# Mutating a minibinder against a HicB-like antitoxin

Target, a HicB-like antitoxin from Chroococcales: MPTLPIFFFNMITYIATIHKDKDSDYGVQFYDFPGCISAGESIEEAKMMAKEALIGHINLMVTDGDVIPTPSTLESILKDKDYQDAVAFTTVEISEAILTNENLYVKNM

Starting minibinder, 89 residues: MSKEELFEEFEEVFDAFAELLEKYRKELGEDDPAVRFYYRRMKQFKEYLEKNKDKLSEKTAREYLIQLILMYEIFKRRLEKRAEEKRRR

This is the structural model for those sequences.
């Protein structure tokens, strides 16, 4: 019987920081991915949009052969003053399947 | 930089972003994954900033401008690379 991906499941977890002023909606940033940003009108939407933004960002990095950074810990992120005022944090789990080189044949020609 | 000045810079970056998106949409096609992704990101974040302009502090707006400029530079580099590869056969 062949081994299926659902039998073995590896995830890599990145932290999204969520930022908000008093009456504003929520902004989303990723310490490990400068320029990967998103937003939401609620914490729930911000979490969903964070996942969408990161998955797309990583997909393009993989396609272009960019190095995917190792996830930073919350402790190290909070040492950066620009992230110390985040109002919330959420995890975004990325499947190792996204990190495959399935797209290596796309750019020939 | 005042909040008014920051939002003038936001407009300049979004205008530059839109110009590059249009250029590469024509060159790479509307269905290019990078063109589609950055169009969606730019549109969503622009709408967020416009809705929240009067509610954001100068500190928060400054942080977002930095992130938007970074996204623009990554977008520009990525699309230039993809367009060059297409031209080389």
């Amino acid at each position: 019987m062949p081994t299926l991906p659902i039998f073995f499941f590896n995830m890599i977890t990145y932290i999204a920081t969520i930022h908000k002023d008093k009456d504003s909606d929520y902004g989303v940033q990723f310490y490990d991915f400068p320029g990967c940003i998103s937003a939401g009108e609620s914490i729930e939407e911000a979490k969903m949009m964070a996942k969408e933004a990161l998955i797309g960002h990583i997909n393009l990095m993989v396609t272009d052969g960019d190095v995917i950074p190792t996830p930073s810990t919350l402790e190290s992120i909070l040492k950066d003053k620009d992230y110390q005022d985040a109002v919330a944090f959420t995890t975004v789990e990325i499947s190792e399947a996204i990190l495959t080189n399935e797209n290596l044949y796309v750019k020939n020609m | 930089m005042s909040k008014e000045e920051l939002f003038e810079e936001f407009e300049e970056v979004f205008d530059a972003f839109a110009e590059l998106l249009e250029k590469y949409r024509k060159e790479l096609g509307e269905d290019d994954p990078a063109v589609r992704f950055y169009y969606r990101r730019m549109k969503q974040f622009k709408e967020y900033l416009e809705k929240n302009k009067d509610k954001l502090s100068e500190k928060t707006a400054r942080e977002y401008l930095i992130q938007l400029i970074l996204m623009y530079e990554i977008f520009k580099r990525r699309l230039e690379k993809r367009a060059e590869e297409k031209r080389r056969r």

The site spans a target helix carrying Glu52, Ala53 and Leu60, strands carrying Gly27 and Ile37, and acidic loops that include Asp21 and Asp25. The binder meets it with its second and third helices and the loop between them. All structures and binding changes here are computed predictions, not experimental observations.

## Step 1: S57N/R77K/R78M

Following S57N/R77K/R78M, the binder is predicted to bind much less tightly than the starting design. Binder Asn57 preserves the hydrogen bonds to target Asp21, but Lys77 drops the salt bridge to target Asp66. Met78 still touches target Leu60 but cannot replace arginine's pairing with target Asp64 and Asp66. Losing these charge pairs is the likely cost.

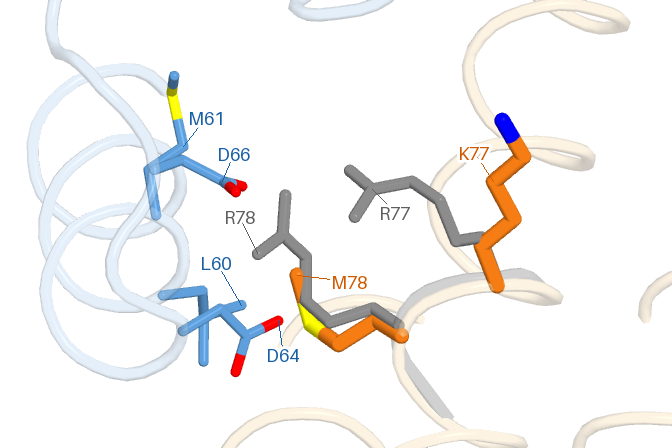
R78M and R77K near target Leu60, Met61, Asp64 and Asp66, with old side chains gray, new ones orange and target residues blue. Each close-up shows one of several predicted models, with close polar atoms joined by dashes; some don't hold up in repeat predictions, and the text doesn't count them.

## Step 2: S57E

Consider S57E, which is predicted to improve binding. In the binder's loop, Glu57 keeps the backbone hydrogen bond to target Asp21 and trades serine's side-chain bond for packing. It also brings like charges together, so the contacts do not readily explain the gain. This design becomes the current lead.

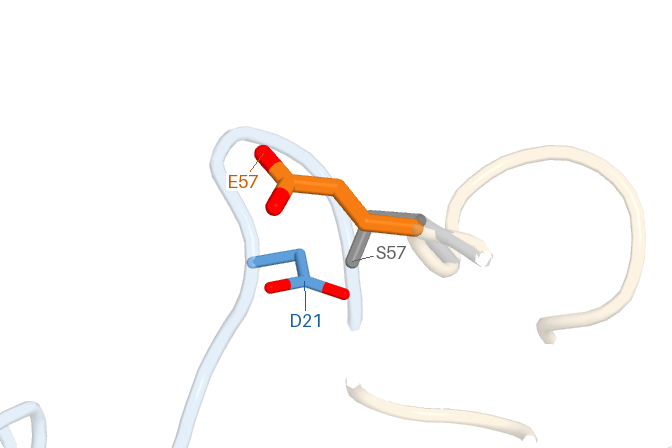
S57E beside target Asp21.

## Step 3: R41Y

Within the binder, R41Y sharply decreases predicted affinity. Arg41, on the second helix, hydrogen-bonds to target Ser38, pairs with target Glu52 and rests against target Ala53. With tyrosine, the model cannot place the binder reliably. A bulky, neutral ring is probably a poor substitute for arginine's reach and charge.

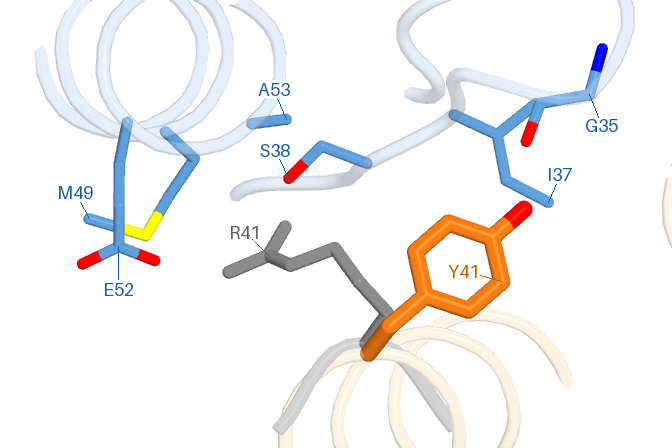
R41Y overlaid on the current lead's pose, near target Ser38, Glu52 and Ala53.

## Step 4: N52W/K55V/L68V

Following N52W/K55V/L68V, binding is expected to be much weaker. Binder Asn52 hydrogen-bonds to target Asp25, Lys55 lies along target Asp23 and Ser24, and Leu68 grazes target Ile37. No replacement holds a lasting contact, and the binder shifts position. Hydrophobic side chains at 52 and 55 may suit this polar loop poorly.

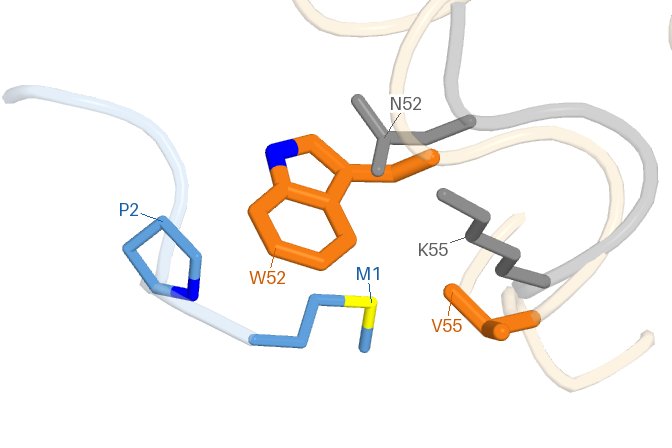
N52W and K55V near target Met1 and Pro2, with the old binder overlaid on the new pose.

## Step 5: F37Y/Q44I/Y48F

Consider F37Y/Q44I/Y48F, which strengthens modelled binding. Binder Tyr37 keeps phenylalanine's seat on the target helix and adds a hydrogen bond to the backbone of target Ala53. Ile44 gives up glutamine's bonds to target Ser38 and Ala39 but stays against target Met49, a suitably nonpolar partner. Phe48 retains tyrosine's contacts and adds target Gly27. No mutation can be credited alone, and all are carried into the new lead.

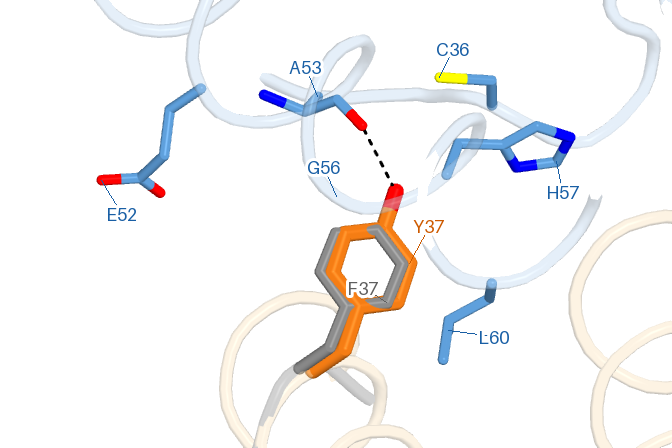
F37Y beside target Ala53, Gly56, His57 and Leu60.

## Step 6: Y38K/I44T/K51R

Within the binder, Y38K/I44T/K51R greatly lowers computed affinity. Lys38 only skims target Leu60, and the smaller Thr44 loosens contact with target Met49. Arg51 keeps the salt bridge to target Glu41 but loses that to target Asp25. Binder Ala34 and Tyr37 also lose packing, suggesting a generally looser fit along the target helix.

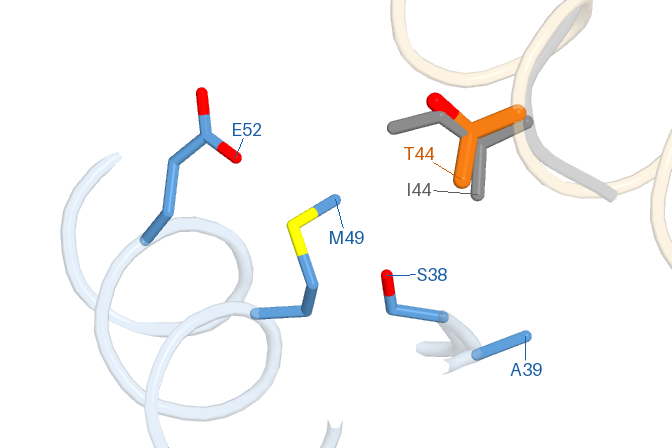
I44T near target Ser38, Ala39 and Met49.

## Step 7: A34G

Following A34G, the binder is predicted to bind about as tightly as the current lead. Removing its methyl group leaves only a faint contact with target Leu60, so that packing appears to contribute little. The lead keeps Ala34.

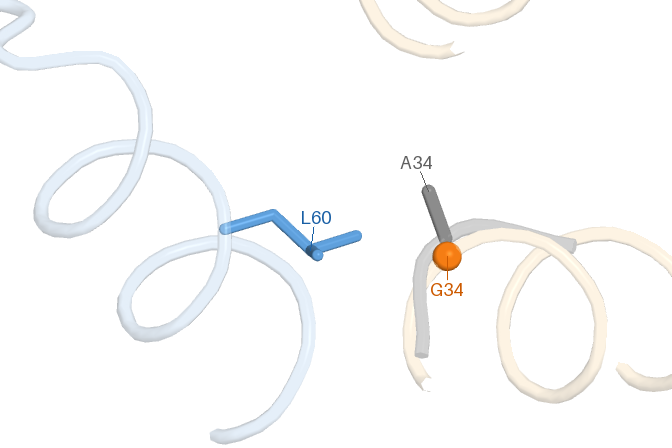
A34G beside target Leu60.

## Step 8: Y37E/R40K/F48R

Consider Y37E/R40K/F48R, which is predicted to weaken binding severely. Binder Glu37 covers less of the target helix and loses the bond to target Ala53, while Lys40 and the unchanged Arg41 both let go of target Glu52. Arg48 pairs with target Asp25 and Glu45 but leaves target Tyr26 and Gly27. The new salt bridges apparently cannot offset the lost contacts.

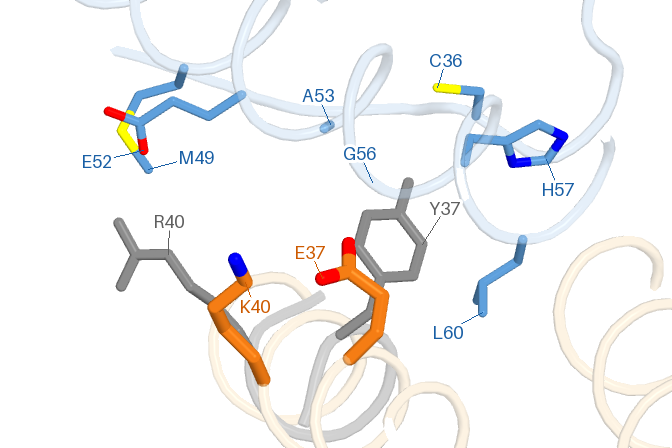
Y37E and R40K near target Glu52, Ala53, Gly56 and Leu60.

## Step 9: E63I

Within the binder, E63I leaves predicted affinity essentially unchanged. Glu63, on the third helix, sits near the like charges of target Asp82 and Asp85. Isoleucine removes that repulsion and leans on target Asp82, but binder Tyr64 loses its bond to the backbone of target His19. The effects may cancel, and Glu63 stays.

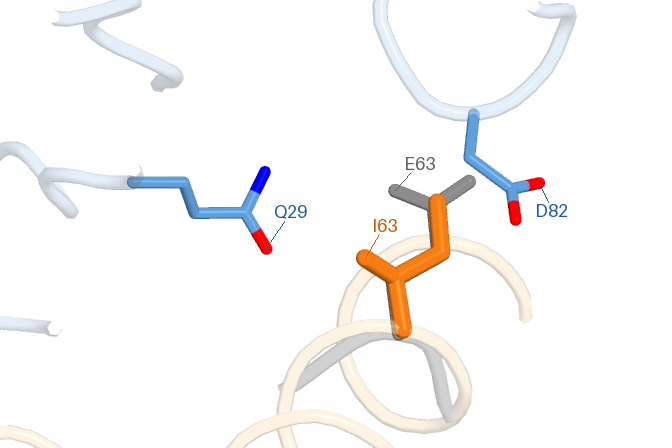
E63I near target Gln29 and Asp82.

## Step 10: A34D/R41Y/F45K

Following A34D/R41Y/F45K, predicted binding falls steeply, and no dependable complex emerges. Charges replace the binder's nonpolar contacts from Ala34 to target Leu60 and from Phe45 to target Ile37. R41Y has this effect alone, so the step says little about the other mutations.

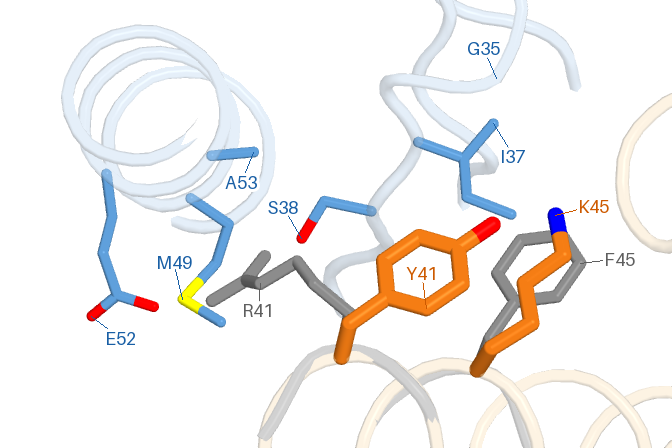
R41Y and F45K overlaid on the current lead's pose, near target Ile37, Ser38 and Glu52.

## Step 11: Q67T/M71H/R78N

Consider Q67T/M71H/R78N, which greatly worsens modelled binding. Binder Thr67 hydrogen-bonds to target Gln29, and His71 takes over glutamine's bond to the backbone of target Gly35 but loses methionine's contact with target Ile37. Asn78 no longer reaches the target. The new polar bonds seem insufficient to replace the lost packing and Arg78's salt bridges.

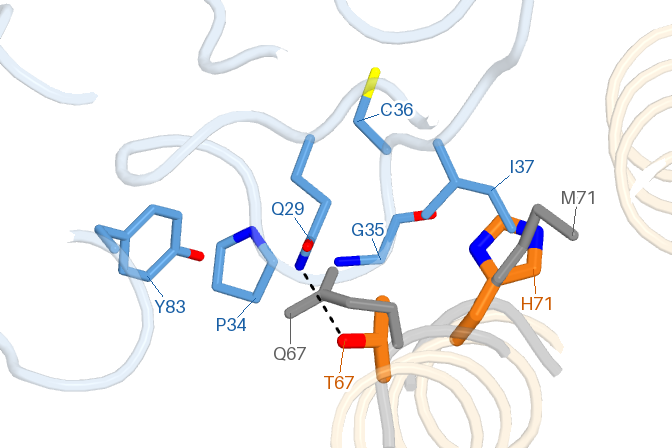
Q67T and M71H near target Gln29, Gly35 and Ile37.

## Step 12: L56Y/E63S/R78G

Within the binder, L56Y/E63S/R78G decreases predicted affinity. Tyr56 settles against target Ser24, which leucine only brushes, and Ser63 swaps charge repulsion for a hydrogen bond to target Gln29. Gly78 forfeits arginine's packing and its pairing with target Asp64 and Asp66. That is the likeliest cause, though the drop is smaller than in the other steps replacing Arg78.

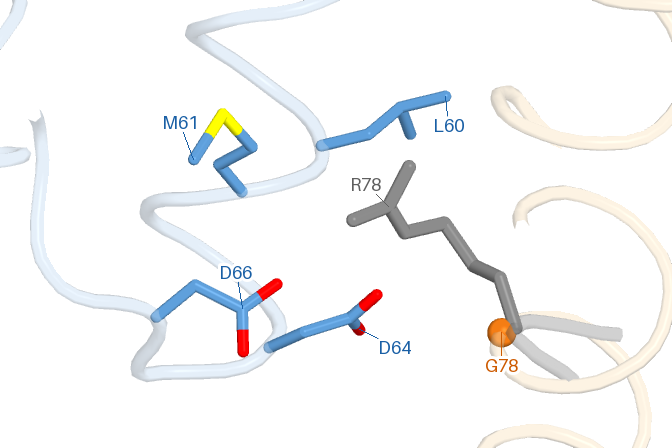
R78G near target Leu60, Met61, Asp64 and Asp66.

## Step 13: K55N

Following K55N, binding is expected to stay about level. Asparagine at the end of the binder's second helix lies against target Asp23 and Ser24, as lysine does, so positive charge seems unnecessary here. The lead retains Lys55.

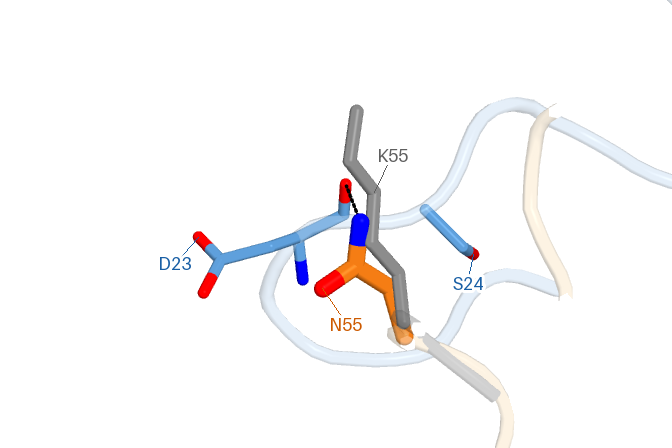
K55N beside target Asp23 and Ser24.

## Step 14: L70Q

Consider L70Q, which has little effect on predicted binding. Binder Gln70 maintains leucine's contact with target Pro34, suggesting that this spot tolerates a polar group of similar size. The mutation is not carried forward.

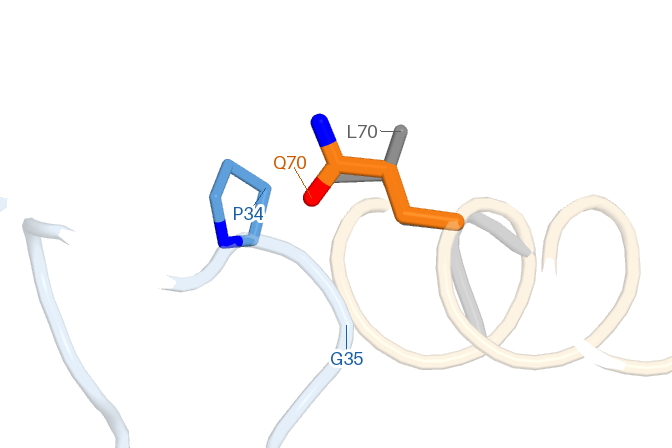
L70Q beside target Pro34 and Gly35.

## Step 15: Y37H/F45D/L56I

Within the binder, Y37H/F45D/L56I sharply reduces computed affinity and leaves the binding arrangement uncertain. Histidine offers the target helix a smaller, more polar ring, and aspartate puts a charge where Phe45 meets target Ile37. Either seems a likelier cause than the conservative change at Leu56, which has little target contact.

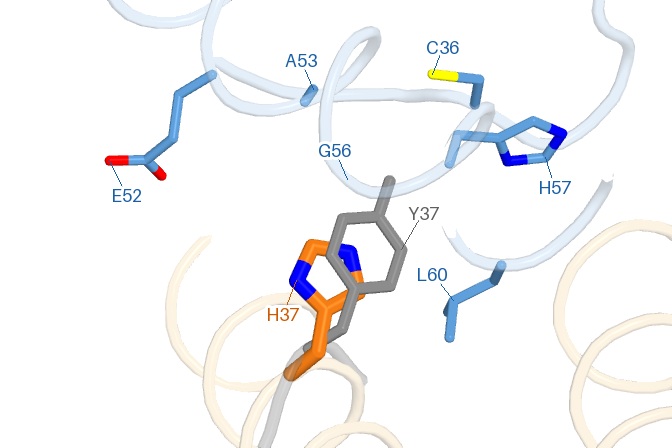
Y37H overlaid on the current lead's pose, near target Ala53, Gly56, His57 and Leu60.

## Step 16: E57Y/K59Y/T60R

Following E57Y/K59Y/T60R, predicted binding roughly matches the current lead's. Binder Tyr57 keeps the backbone bond to target Asp21 and reaches target Lys22. Tyr59 gives up the salt bridge to target Asp85, which Arg60 takes over while losing threonine's bond to target Asp21 and adding others to target Gln29 and Asp82. These exchanges appear to balance, and the lead stands.

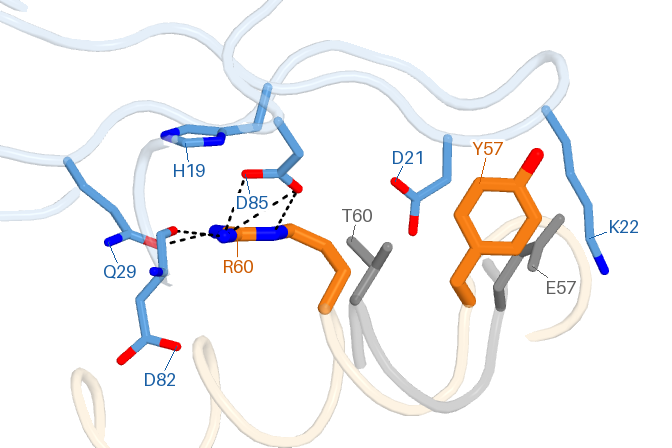
T60R and E57Y near target Asp21, Lys22, Gln29, Asp82 and Asp85.

## Step 17: Y38L/R41K/F48W

Consider Y38L/R41K/F48W, which is predicted to weaken binding. Binder Leu38 loses target Leu60, and Lys41, though still positive, gives up arginine's bonds to target Ser38 and Glu52. Trp48 keeps most of phenylalanine's contacts and hydrogen-bonds to the backbone of target Tyr26. The losses at 38 and 41 probably outweigh that addition.

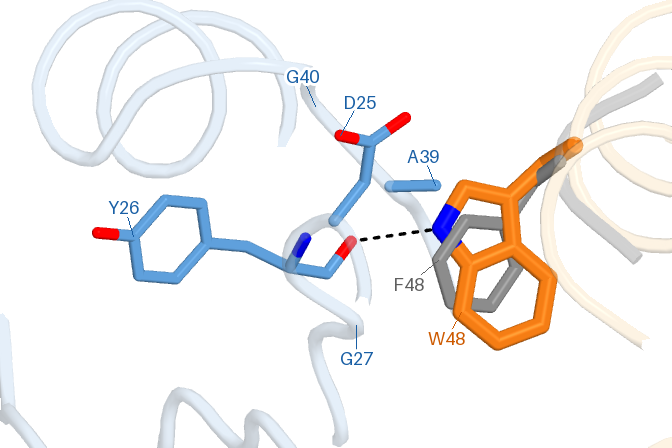
F48W near target Asp25, Tyr26, Gly27 and Ala39.

## Step 18: R40E

Within the binder, R40E scarcely alters predicted affinity. Reversing the charge removes Arg40's salt bridge to target Glu52, so this pairing appears dispensable. That points more toward the aromatic replacements than R40K as the cause in step 8. The lead keeps Arg40.

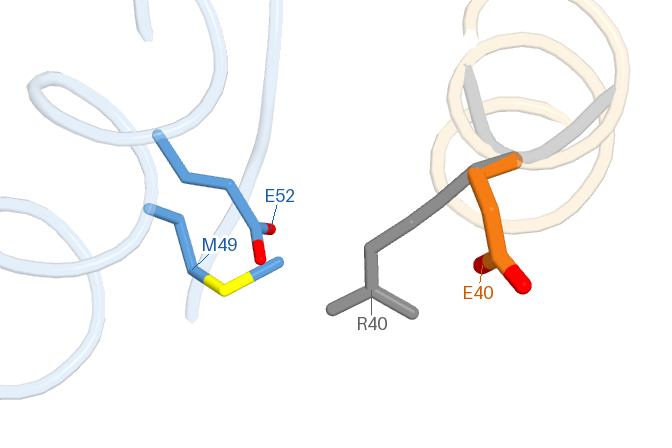
R40E near target Met49 and Glu52.

## What the target wants from a binder

The best design combines S57E with F37Y/Q44I/Y48F. It is predicted to bind more tightly than the starting design, with a confidently modelled interface.

Final sequence: MSKEELFEEFEEVFDAFAELLEKYRKELGEDDPAVRYYYRRMKIFKEFLEKNKDKLEEKTAREYLIQLILMYEIFKRRLEKRAEEKRRR

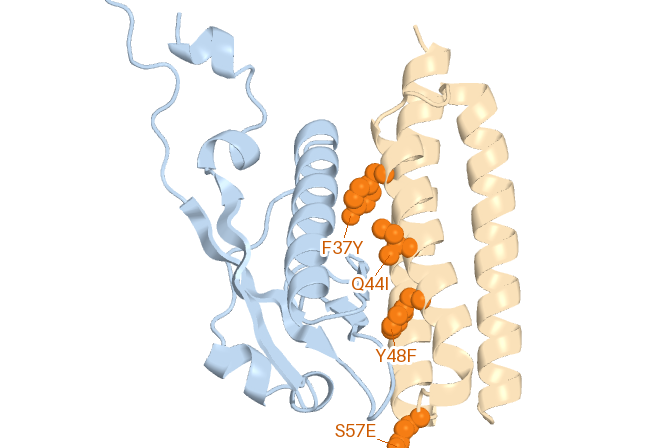
The final complex, with the target pale blue, the binder pale orange and side chains that differ from the start as orange spheres.

The predictions favor a largely aromatic face on the binder's second helix: Tyr37 and Tyr38 against the target helix around Leu60, Ile44 against target Met49, Phe45 against target Ile37, and Phe48 over target Tyr26 and Gly27. They also favor binder Arg41 bridging target Ser38 and Glu52, Arg78 pairing with target Asp64 and Asp66, and a polar Asn52 at target Asp25. Of these, only position 41 is tested alone, so the rest are inferences from combined mutations.

Binder positions 34, 40, 55, 63 and 70 each tolerate the single substitution tried. Position 57 keeps its backbone bond to target Asp21 with every side chain tried, and glutamate is favored over serine. The predictions argue against tyrosine at 41, charges in place of the aromatic residues, replacing Arg78, and hydrophobic side chains at 52 and 55 together.